A helical surface that mixes greasy side chains with polar and charged ones poses a double problem for a binder, which must cover the hydrocarbon without stranding the polar groups away from water. The site studied here, on a response regulator from Leptolyngbya sp. PL-A3, was of this kind, and the binder was a nanobody of 112 residues. The effects on binding described below are plausible, but both they and the structures were computed rather than measured.

Target sequence, possibly a single domain of the protein: MPDSVYRILVVDDVLDNSFLLQTVLQAEGYEVECADNGQLALKKAELFSPHLILLDLMMPGMNGDEVVWKMQDSPNVSAIPIFLVTAYGESESIQSVEAHVEEIIHKPIDFENLLLRIKNLLVNKEIF

Starting nanobody: EVQLVESGGGLVQAGGSLRLSCVASGITLSRDVLAWYRQPPGNERDWVATIYKSQPNYADSVKGRFTVSRDNAKNTLYLQMNSLEPEDTATYYCWDANHEIWGQGTLVTVSS

Co-folded model of the target and the binder:
């Protein structure tokens, strides 16, 4: 394993969801920060410099789709891959941003599958 | 049938300790993200602790006093509660995030 630690930002306005994901990701050796709204997410994307953002779609105020667009407009963070987390019926509302996210993760989260996708993105760097 | 069944609740004096158990049937807990929640009388349900593998996380209000653990051989999640305060009075629920299943709850009452 390299000495460096991969950093993941979890964005979800429901703190219980963030704590669940934080617990799972920390158990796998990732450094994790959480943001409970889109504005804080944009700020932490700059300051924390994550290698991956897990972003909930439905949040009050600034939804996840708006966060995606604002990150695309910011050169410092536009290259950070995003996994967009959504309920199954919400997939129709994300058409405008799906080309700008790395993966769409449907609820209920299959945590083993999520961890595999994260490892493939960050560690294994599989190329098609 | 898939079930989570909590036990170990009861009446305890302030400063005392209790150990809650949550036994699963119909599913295996060993790979799951598990949590304890509590609902104080007349209030909303609050998160208490989460565990995945050997990694726990705790609400600030219980850090240092409560310990979550699991015994995979017994398919059981535990909550060790020490230094109990009257504010800890609640019905305690276990939850399996992978299967989205709640237990029925066990009442903890902490008297002064």
């Amino acid at each position: 394993m390299p000495d460096s630690v991969y950093r993941i930002l979890v964005v979800d306005d429901v703190l219980d969801n963030s704590f669940l994901l934080q617990t799972v990701l920390q158990a796998e050796g990732y450094e994790v920060e959480c943001a409970d709204n889109g504005q804080l997410a944009l700020k932490k994307a700059e300051l924390f410099s994550p290698h991956l953002i897990l972003l909930d779609l439905m949040m009050p105020g600034m939804n996840g789709d708006e966060v995606v667009w604002k990150m695309q407009d910011s050169p410092n963070v536009s290259a950070i891959p995003i996994f967009l987390v959504t309920a199954y019926g919400e997939s129709e509302s994300i058409q405008s941003v799906e080309a700008h996210v790395e993966e769409i993760i449907h609820k209920p989260i299959d945590f083993e599958n999520l961890l595999l996708r994260i490892k493939n993105l960050l560690v294994n760097k599989e190329i098609f | 049938e898939v079930q989570l069944v909590e036990s170990g609740g009861g009446l305890v004096q302030a400063g005392g300790s209790l150990r809650l158990s949550c036994v699963a049937s119909g599913i295996t807990l060993s790979r799951d993200v598990l949590a304890w929640y509590r609902q104080p009388p007349g209030n909303e349900r609050d998160w208490v602790a989460t565990i995945y593998k050997s990694q726990p996380n705790y609400a600030d209000s219980v850090k240092g006093r409560f310990t979550v653990s699991r015994d995979n051989a017994k398919n059981t999640l535990y909550l060790q509660m020490n230094s109990l305060e009257p504010e800890d009075t609640a019905t305690y629920y276990c939850w399996d995030a992978n299967h989205e299943i709640w237990g029925q709850g066990t009442l903890v009452t902490v008297s002064s």

Residues were numbered sequentially along each chain, not by an antibody scheme. In the starting model, the nanobody's CDR2 lay along the target helix bearing L20, T23, V24, Q26 and A27, while framework residues Y37 and W47 met target D16 and F19. CDR3 reached target L20, P108 and F111. From CDR1, V33 touched target V24 and F111, and R31 paired with target E112. Each step mutated the parent sequence, meaning the best design up to that point, and was judged against it.

The E100R variant was built from the starting nanobody and was predicted to be the stronger binder. This CDR3 position rested against P108, in a target loop, both before and after the mutation. No new salt bridge appeared, so any benefit of reversing the charge may have come from longer-range attraction to an acidic target. The variant became the parent sequence.

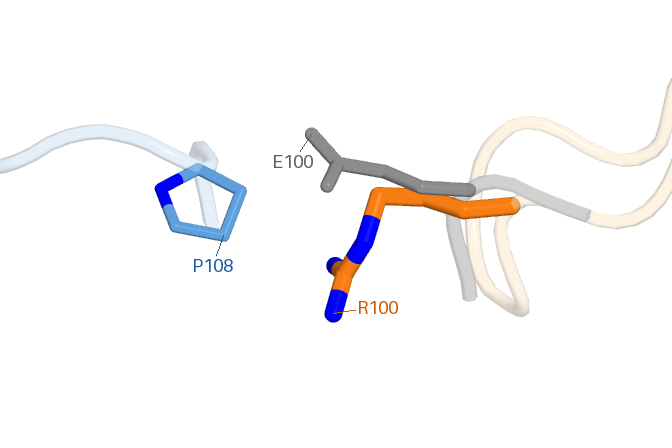
E100R beside target P108, with the old side chain in gray, the new one in orange and target residues in blue. Throughout, dashed lines are the polar contacts of just the one model drawn; the discussion ignores those that don't recur across predictions.

Y52F/Q55V/P56T/W95Y produced tighter predicted binding. In CDR2, F52 kept the tyrosine's contacts with target V24 and A27, and V55 replaced glutamine against target T23, Q26 and A27. Position 56 stayed off the interface, CDR3 position 95 still only grazed target L20, and binder K53 gained contact with target A27. A compact nonpolar valine may have suited the helix surface better than a flexible amide, although its contribution was not isolated. All four mutations were carried forward.

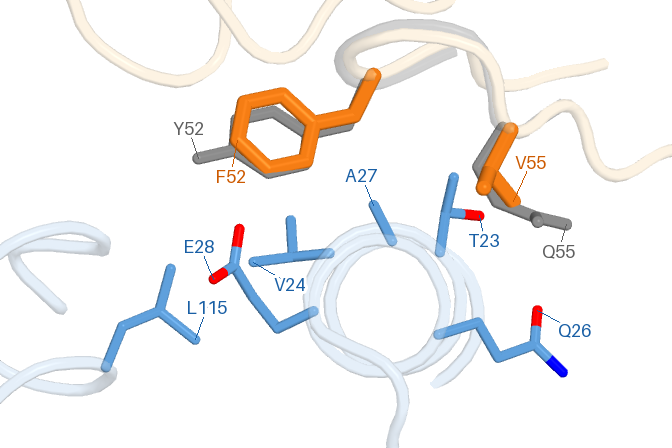
Y52F and Q55V with target T23, V24, Q26, A27, E28 and L115.

The next change was V33M/N57I/A97V, and the computed outcome was a steep decline. The variant could not be placed reliably on the target. In the parent, V33 and A97 both lay against target F111, and N57 in CDR2 hydrogen-bonded to target T23 and Q26. Crowding around the aromatic ring, loss of the hydrogen bonds, or both could have been responsible.

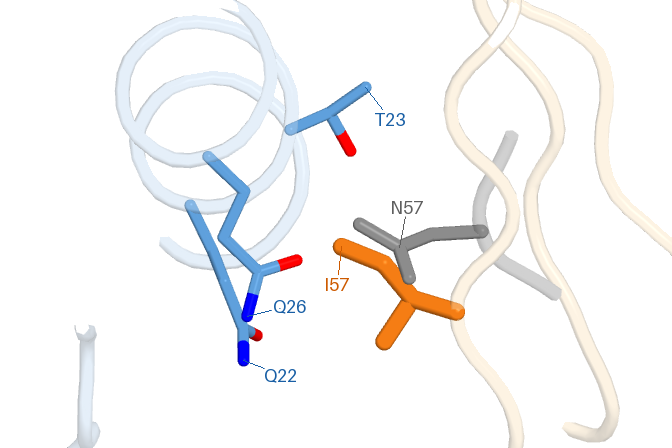
N57I with target Q22, T23 and Q26.

In the D32S/F52Y/V55F/R100Q variant, the modelled interaction was roughly preserved. Position 32 in CDR1 remained away from the target, Y52 still met target V24 and A27, and Q100 still met target P108. F55 touched target Q26 and A27 but not T23, and binder K53 lost target A27. These shifts were either minor or offset one another, and the parent sequence was retained.

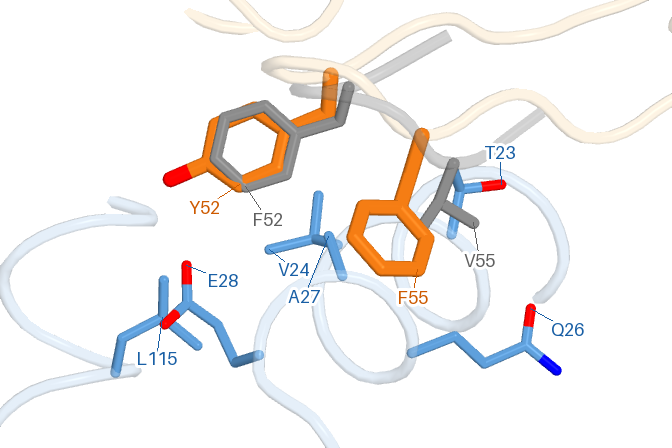
F52Y and V55F with target T23, V24, Q26, A27, E28 and L115.

With V55W, predicted binding fell far below that of the parent sequence. Tryptophan kept the valine's contacts with target T23, Q26 and A27 and even added a hydrogen bond to Q26. Binder K53 lost target A27, but that had also happened harmlessly in the preceding step. The contacts therefore did not explain the drop; the bulky indole may have been awkward to accommodate.

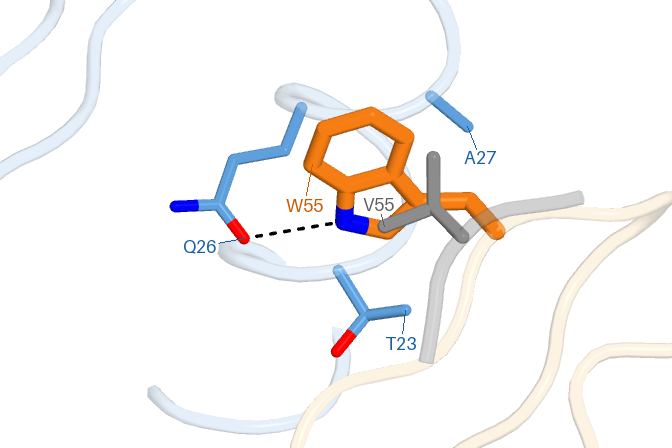
V55W with target T23, Q26 and A27.

F52Y on its own left the complex about as stable as before in the prediction, and F52 was kept. Either ring lay against target V24 and A27, so the hydroxyl appeared to matter little. This reversion also suggested that Y52F had not been the main source of the earlier gain.

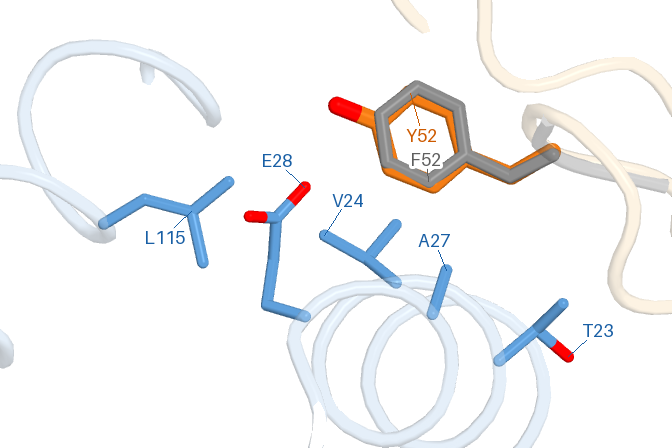
F52Y with target T23, V24, A27, E28 and L115.

The Y95F variant was predicted to bind neither more nor less strongly than the parent sequence. Both side chains made only glancing contact with target L20, which probably left little to gain from a more hydrophobic ring. Y95 stayed.

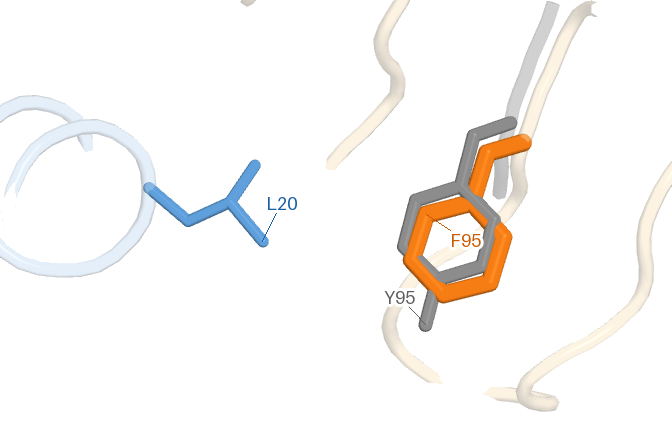
Y95F beside target L20.

What I51L/V55Y/N57S/R100F produced was weaker predicted binding. Position 51 in CDR2 lost its faint contact with target T23. Y55 added a hydrogen bond to target Q26, F100 reached target I109 as well as P108, and binder K53 lost target A27. S57 remained hydrogen-bonded to target T23 but not to Q26. The new contacts evidently did not make up for what was lost, although this step alone could not assign the cost.

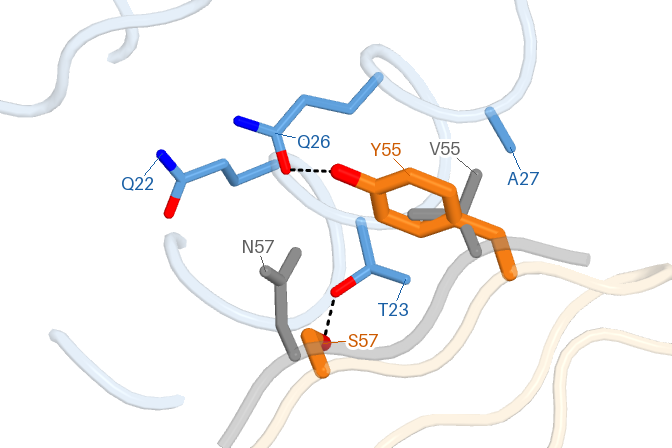
V55Y and N57S with target Q22, T23, Q26 and A27.

The mutations T50Q/I51L/Y95S/R100L brought a severe decline in computed binding, and no dependable model of the complex emerged. In the parent, T50 of CDR2 sat against target L20 and T23, where a longer polar glutamine may have fitted poorly. The variant also lost the ring at position 95 and the charge at 100, so the cause remained uncertain.

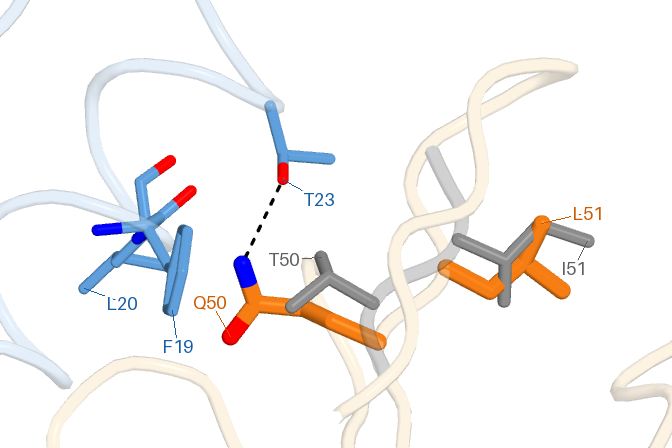
T50Q and I51L with target F19, L20 and T23.

In the N57V variant, the predicted interaction was greatly weakened. Valine touched target T23 but could not reproduce the asparagine's hydrogen bonds to target T23 and Q26. As the only mutation present, it gave direct evidence that nonpolar contact was a poor substitute for the amide at this position.

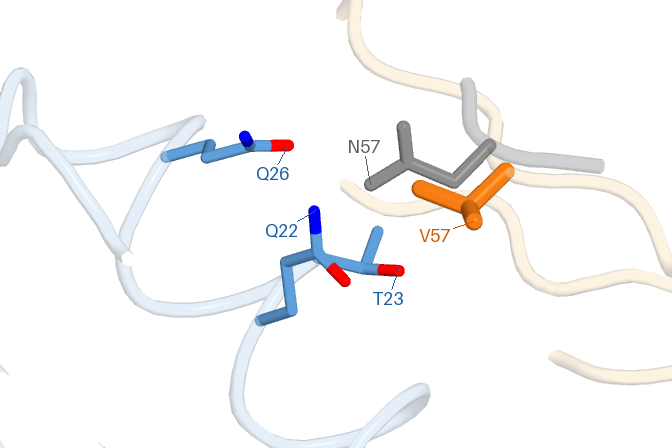
N57V with target Q22, T23 and Q26.

K53R/V55I/N57L/A97S sent predicted binding sharply down, and the variant's position on the target was left unresolved. In the parent, K53 formed a salt bridge with target E28, V55 lay on the helix and A97 met target F111. Leucine, like valine, offered no side-chain hydrogen bonds at position 57, making it a likely contributor, though the other mutations could not be excluded.

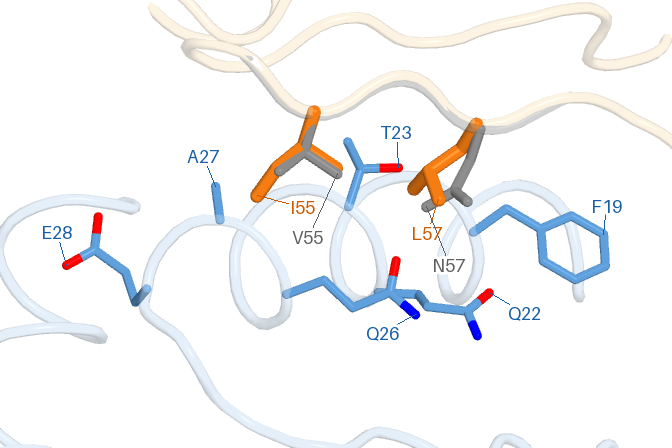
N57L and V55I, laid onto the earlier design's pose, with target F19, Q22, T23, Q26, A27 and E28.

Owing to V33Y/F52M/V55I, the modelled complex weakened greatly, and no trustworthy arrangement was found. Binder V33 and F52 had both contacted target V24. Enlarging the first while replacing the second with a flexible chain may have disrupted their shared fit. Since N57 was untouched, its presence was clearly not sufficient to hold the model together.

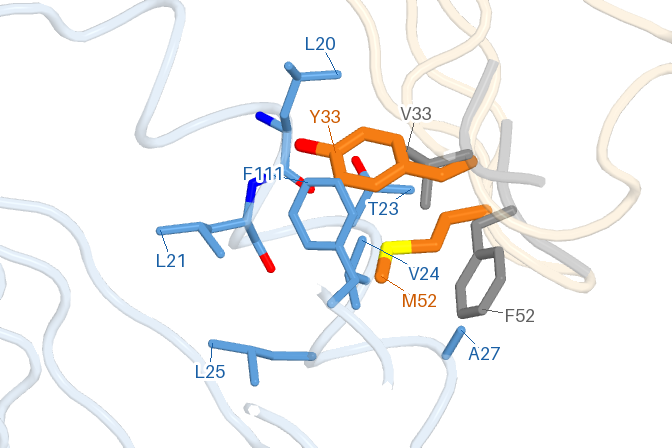
F52M and V33Y, laid onto the earlier design's pose, with target L20, L21, T23, V24, L25, A27 and F111.

The R31N/D32N/K53R/Y95W variant was predicted to be a weaker binder than the parent sequence. CDR1 positions 31 and 32 had no consistent target contact before or after, R31's initial salt bridge having already lapsed. R53 kept the salt bridge to target E28 but lost A27, while W95 made fuller contact with target L20. These contacts offered no clear explanation for the decline.

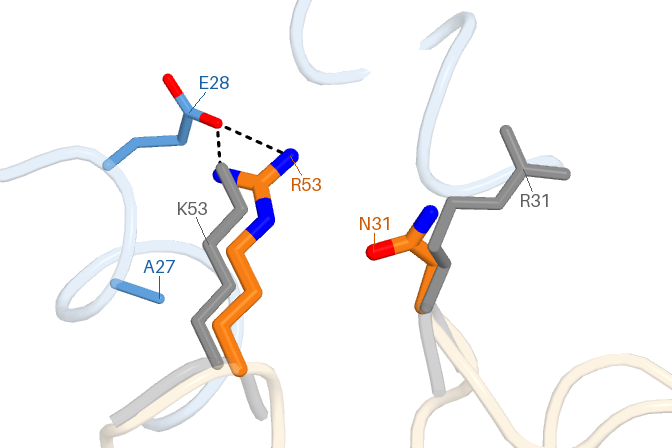
K53R and R31N with target A27 and E28.

F52T/N57I/A97T/R100K produced much weaker computed binding, with no reliable placement on the target. The variant removed the ring over target V24 and A27, lost the amide that bonded to target T23 and Q26, and put a branched residue beside target F111. Lysine preserved the charge near target P108. The result fitted the cost of a nonpolar residue at position 57, without isolating it.

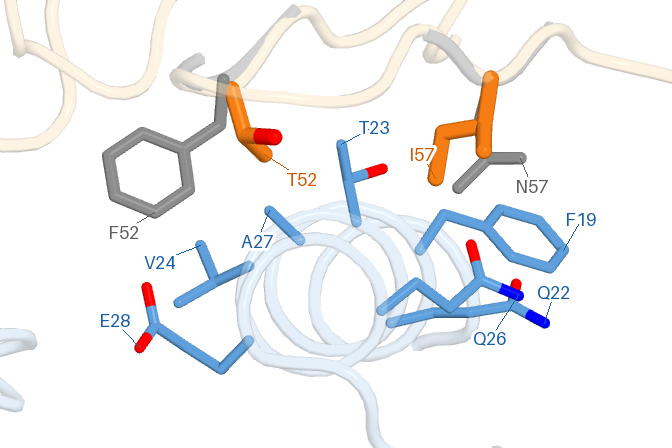
N57I and F52T, laid onto the earlier design's pose, with target F19, Q22, T23, V24, Q26, A27 and E28.

The single change A97S led to a decline in predicted binding. Serine remained against target F111, as alanine had, but brought a hydroxyl into nonpolar surroundings. The likely cost was that of removing this group from water without supplying a hydrogen-bonding partner.

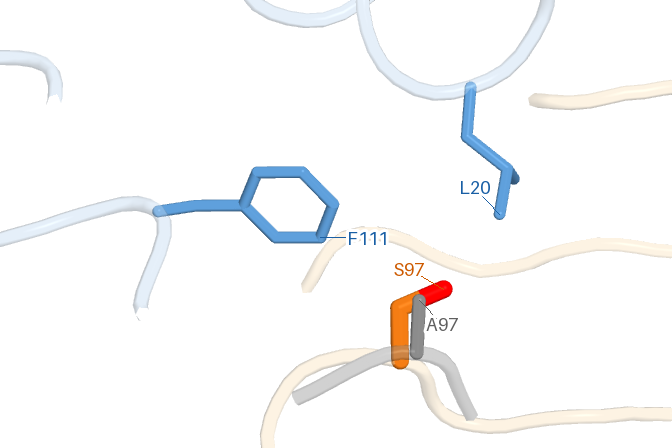
A97S with target L20 and F111.

In the N57S variant, the modelled interaction was weakened, though less than with valine. Serine touched target T23 and kept a hydrogen bond to it, but was apparently too short to reach target Q26. The order of asparagine, serine and valine thus followed their hydrogen bonding, and N57S may have accounted for much of the loss with I51L/V55Y/N57S/R100F.

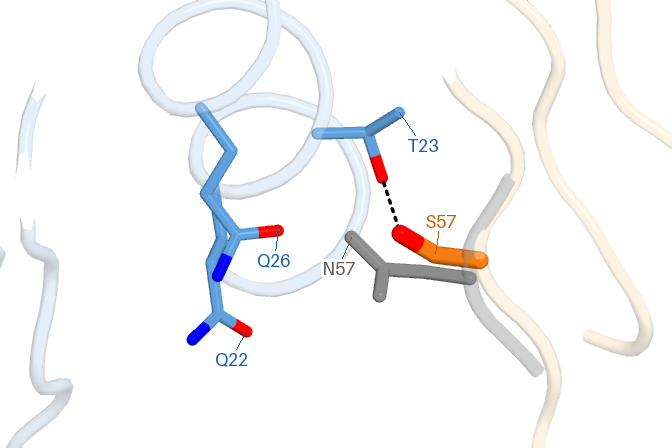
N57S with target Q22, T23 and Q26.

With D32L/K53R/S54E, predicted binding rose above that of the parent sequence, which this variant replaced. R53 maintained the salt bridge to target E28 while giving up contact with A27, and neither position 32 nor 54 engaged the target persistently. The contacts did not account for the gain, and K53R had also appeared in poorer variants. An indirect effect on the shapes of CDR1 and CDR2 was possible.

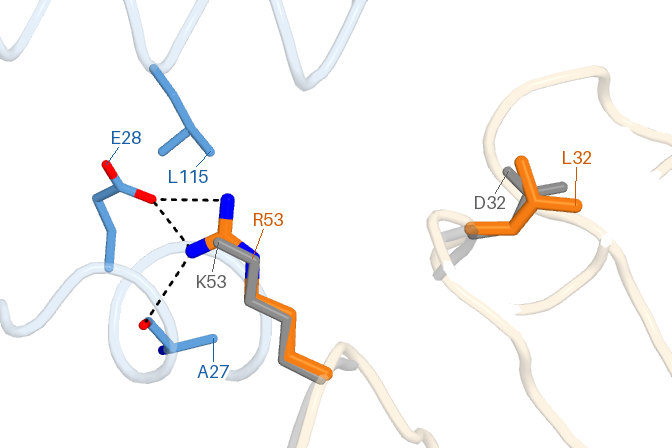
K53R and D32L with target A27, E28 and L115.

Under T50I/F52W/N57H/A97G, the complex was predicted to weaken markedly. I50 additionally reached target F19, and W52 shifted from target A27 toward E28 and L115 while keeping V24. Binder R53 gained a salt bridge to target E112, and Y95 and N98 settled against target L20 and F111, respectively. However, H57 lost the hydrogen bonds to target T23 and Q26, binder V55 slipped off those same residues, and G97 only brushed target L20 and F111, which alanine had contacted fully. The new contacts apparently could not compensate for a loosened hold on the helix.

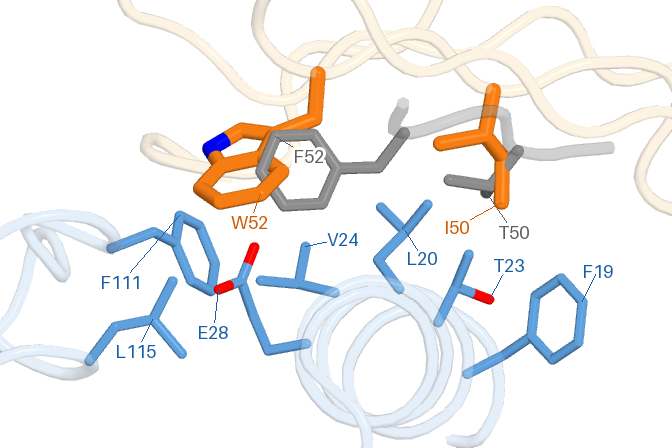
F52W and T50I with target F19, L20, T23, V24, E28, F111 and L115.

The best design overall therefore combined E100R, Y52F/Q55V/P56T/W95Y and D32L/K53R/S54E. It was predicted to bind far better than the starting nanobody, with moderate confidence in the modelled interface.

Final nanobody: EVQLVESGGGLVQAGGSLRLSCVASGITLSRLVLAWYRQPPGNERDWVATIFREVTNYADSVKGRFTVSRDNAKNTLYLQMNSLEPEDTATYYCYDANHRIWGQGTLVTVSS

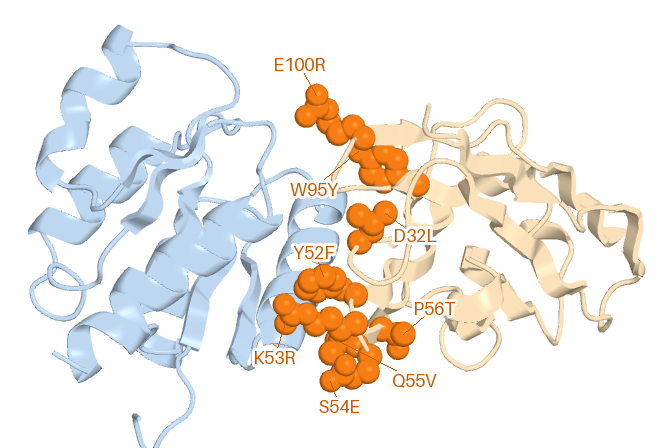
The final complex, with the target in pale blue, the binder in pale orange and side chains that differ from the start as orange spheres.

Taken together, the predictions favored a close, mostly nonpolar fit with one precisely placed polar side chain. The clearest preferences in the binder were asparagine at 57, bridging target T23 and Q26, and alanine at 97, against target L20 and F111. Position 52 accepted phenylalanine or tyrosine over target V24 and A27, and position 55 did well with compact valine. A basic residue at 53 paired with target E28, and arginine was preferred to glutamate at 100, near target P108. Binder V33 and T50 were best left small, although they were only changed alongside other residues; framework Y37 and W47, against target D16 and F19, were never varied. The predictions argued against nonpolar or shorter side chains at 57, a hydroxyl at 97 and tryptophan at 55, and against assuming that additional contacts meant a better fit.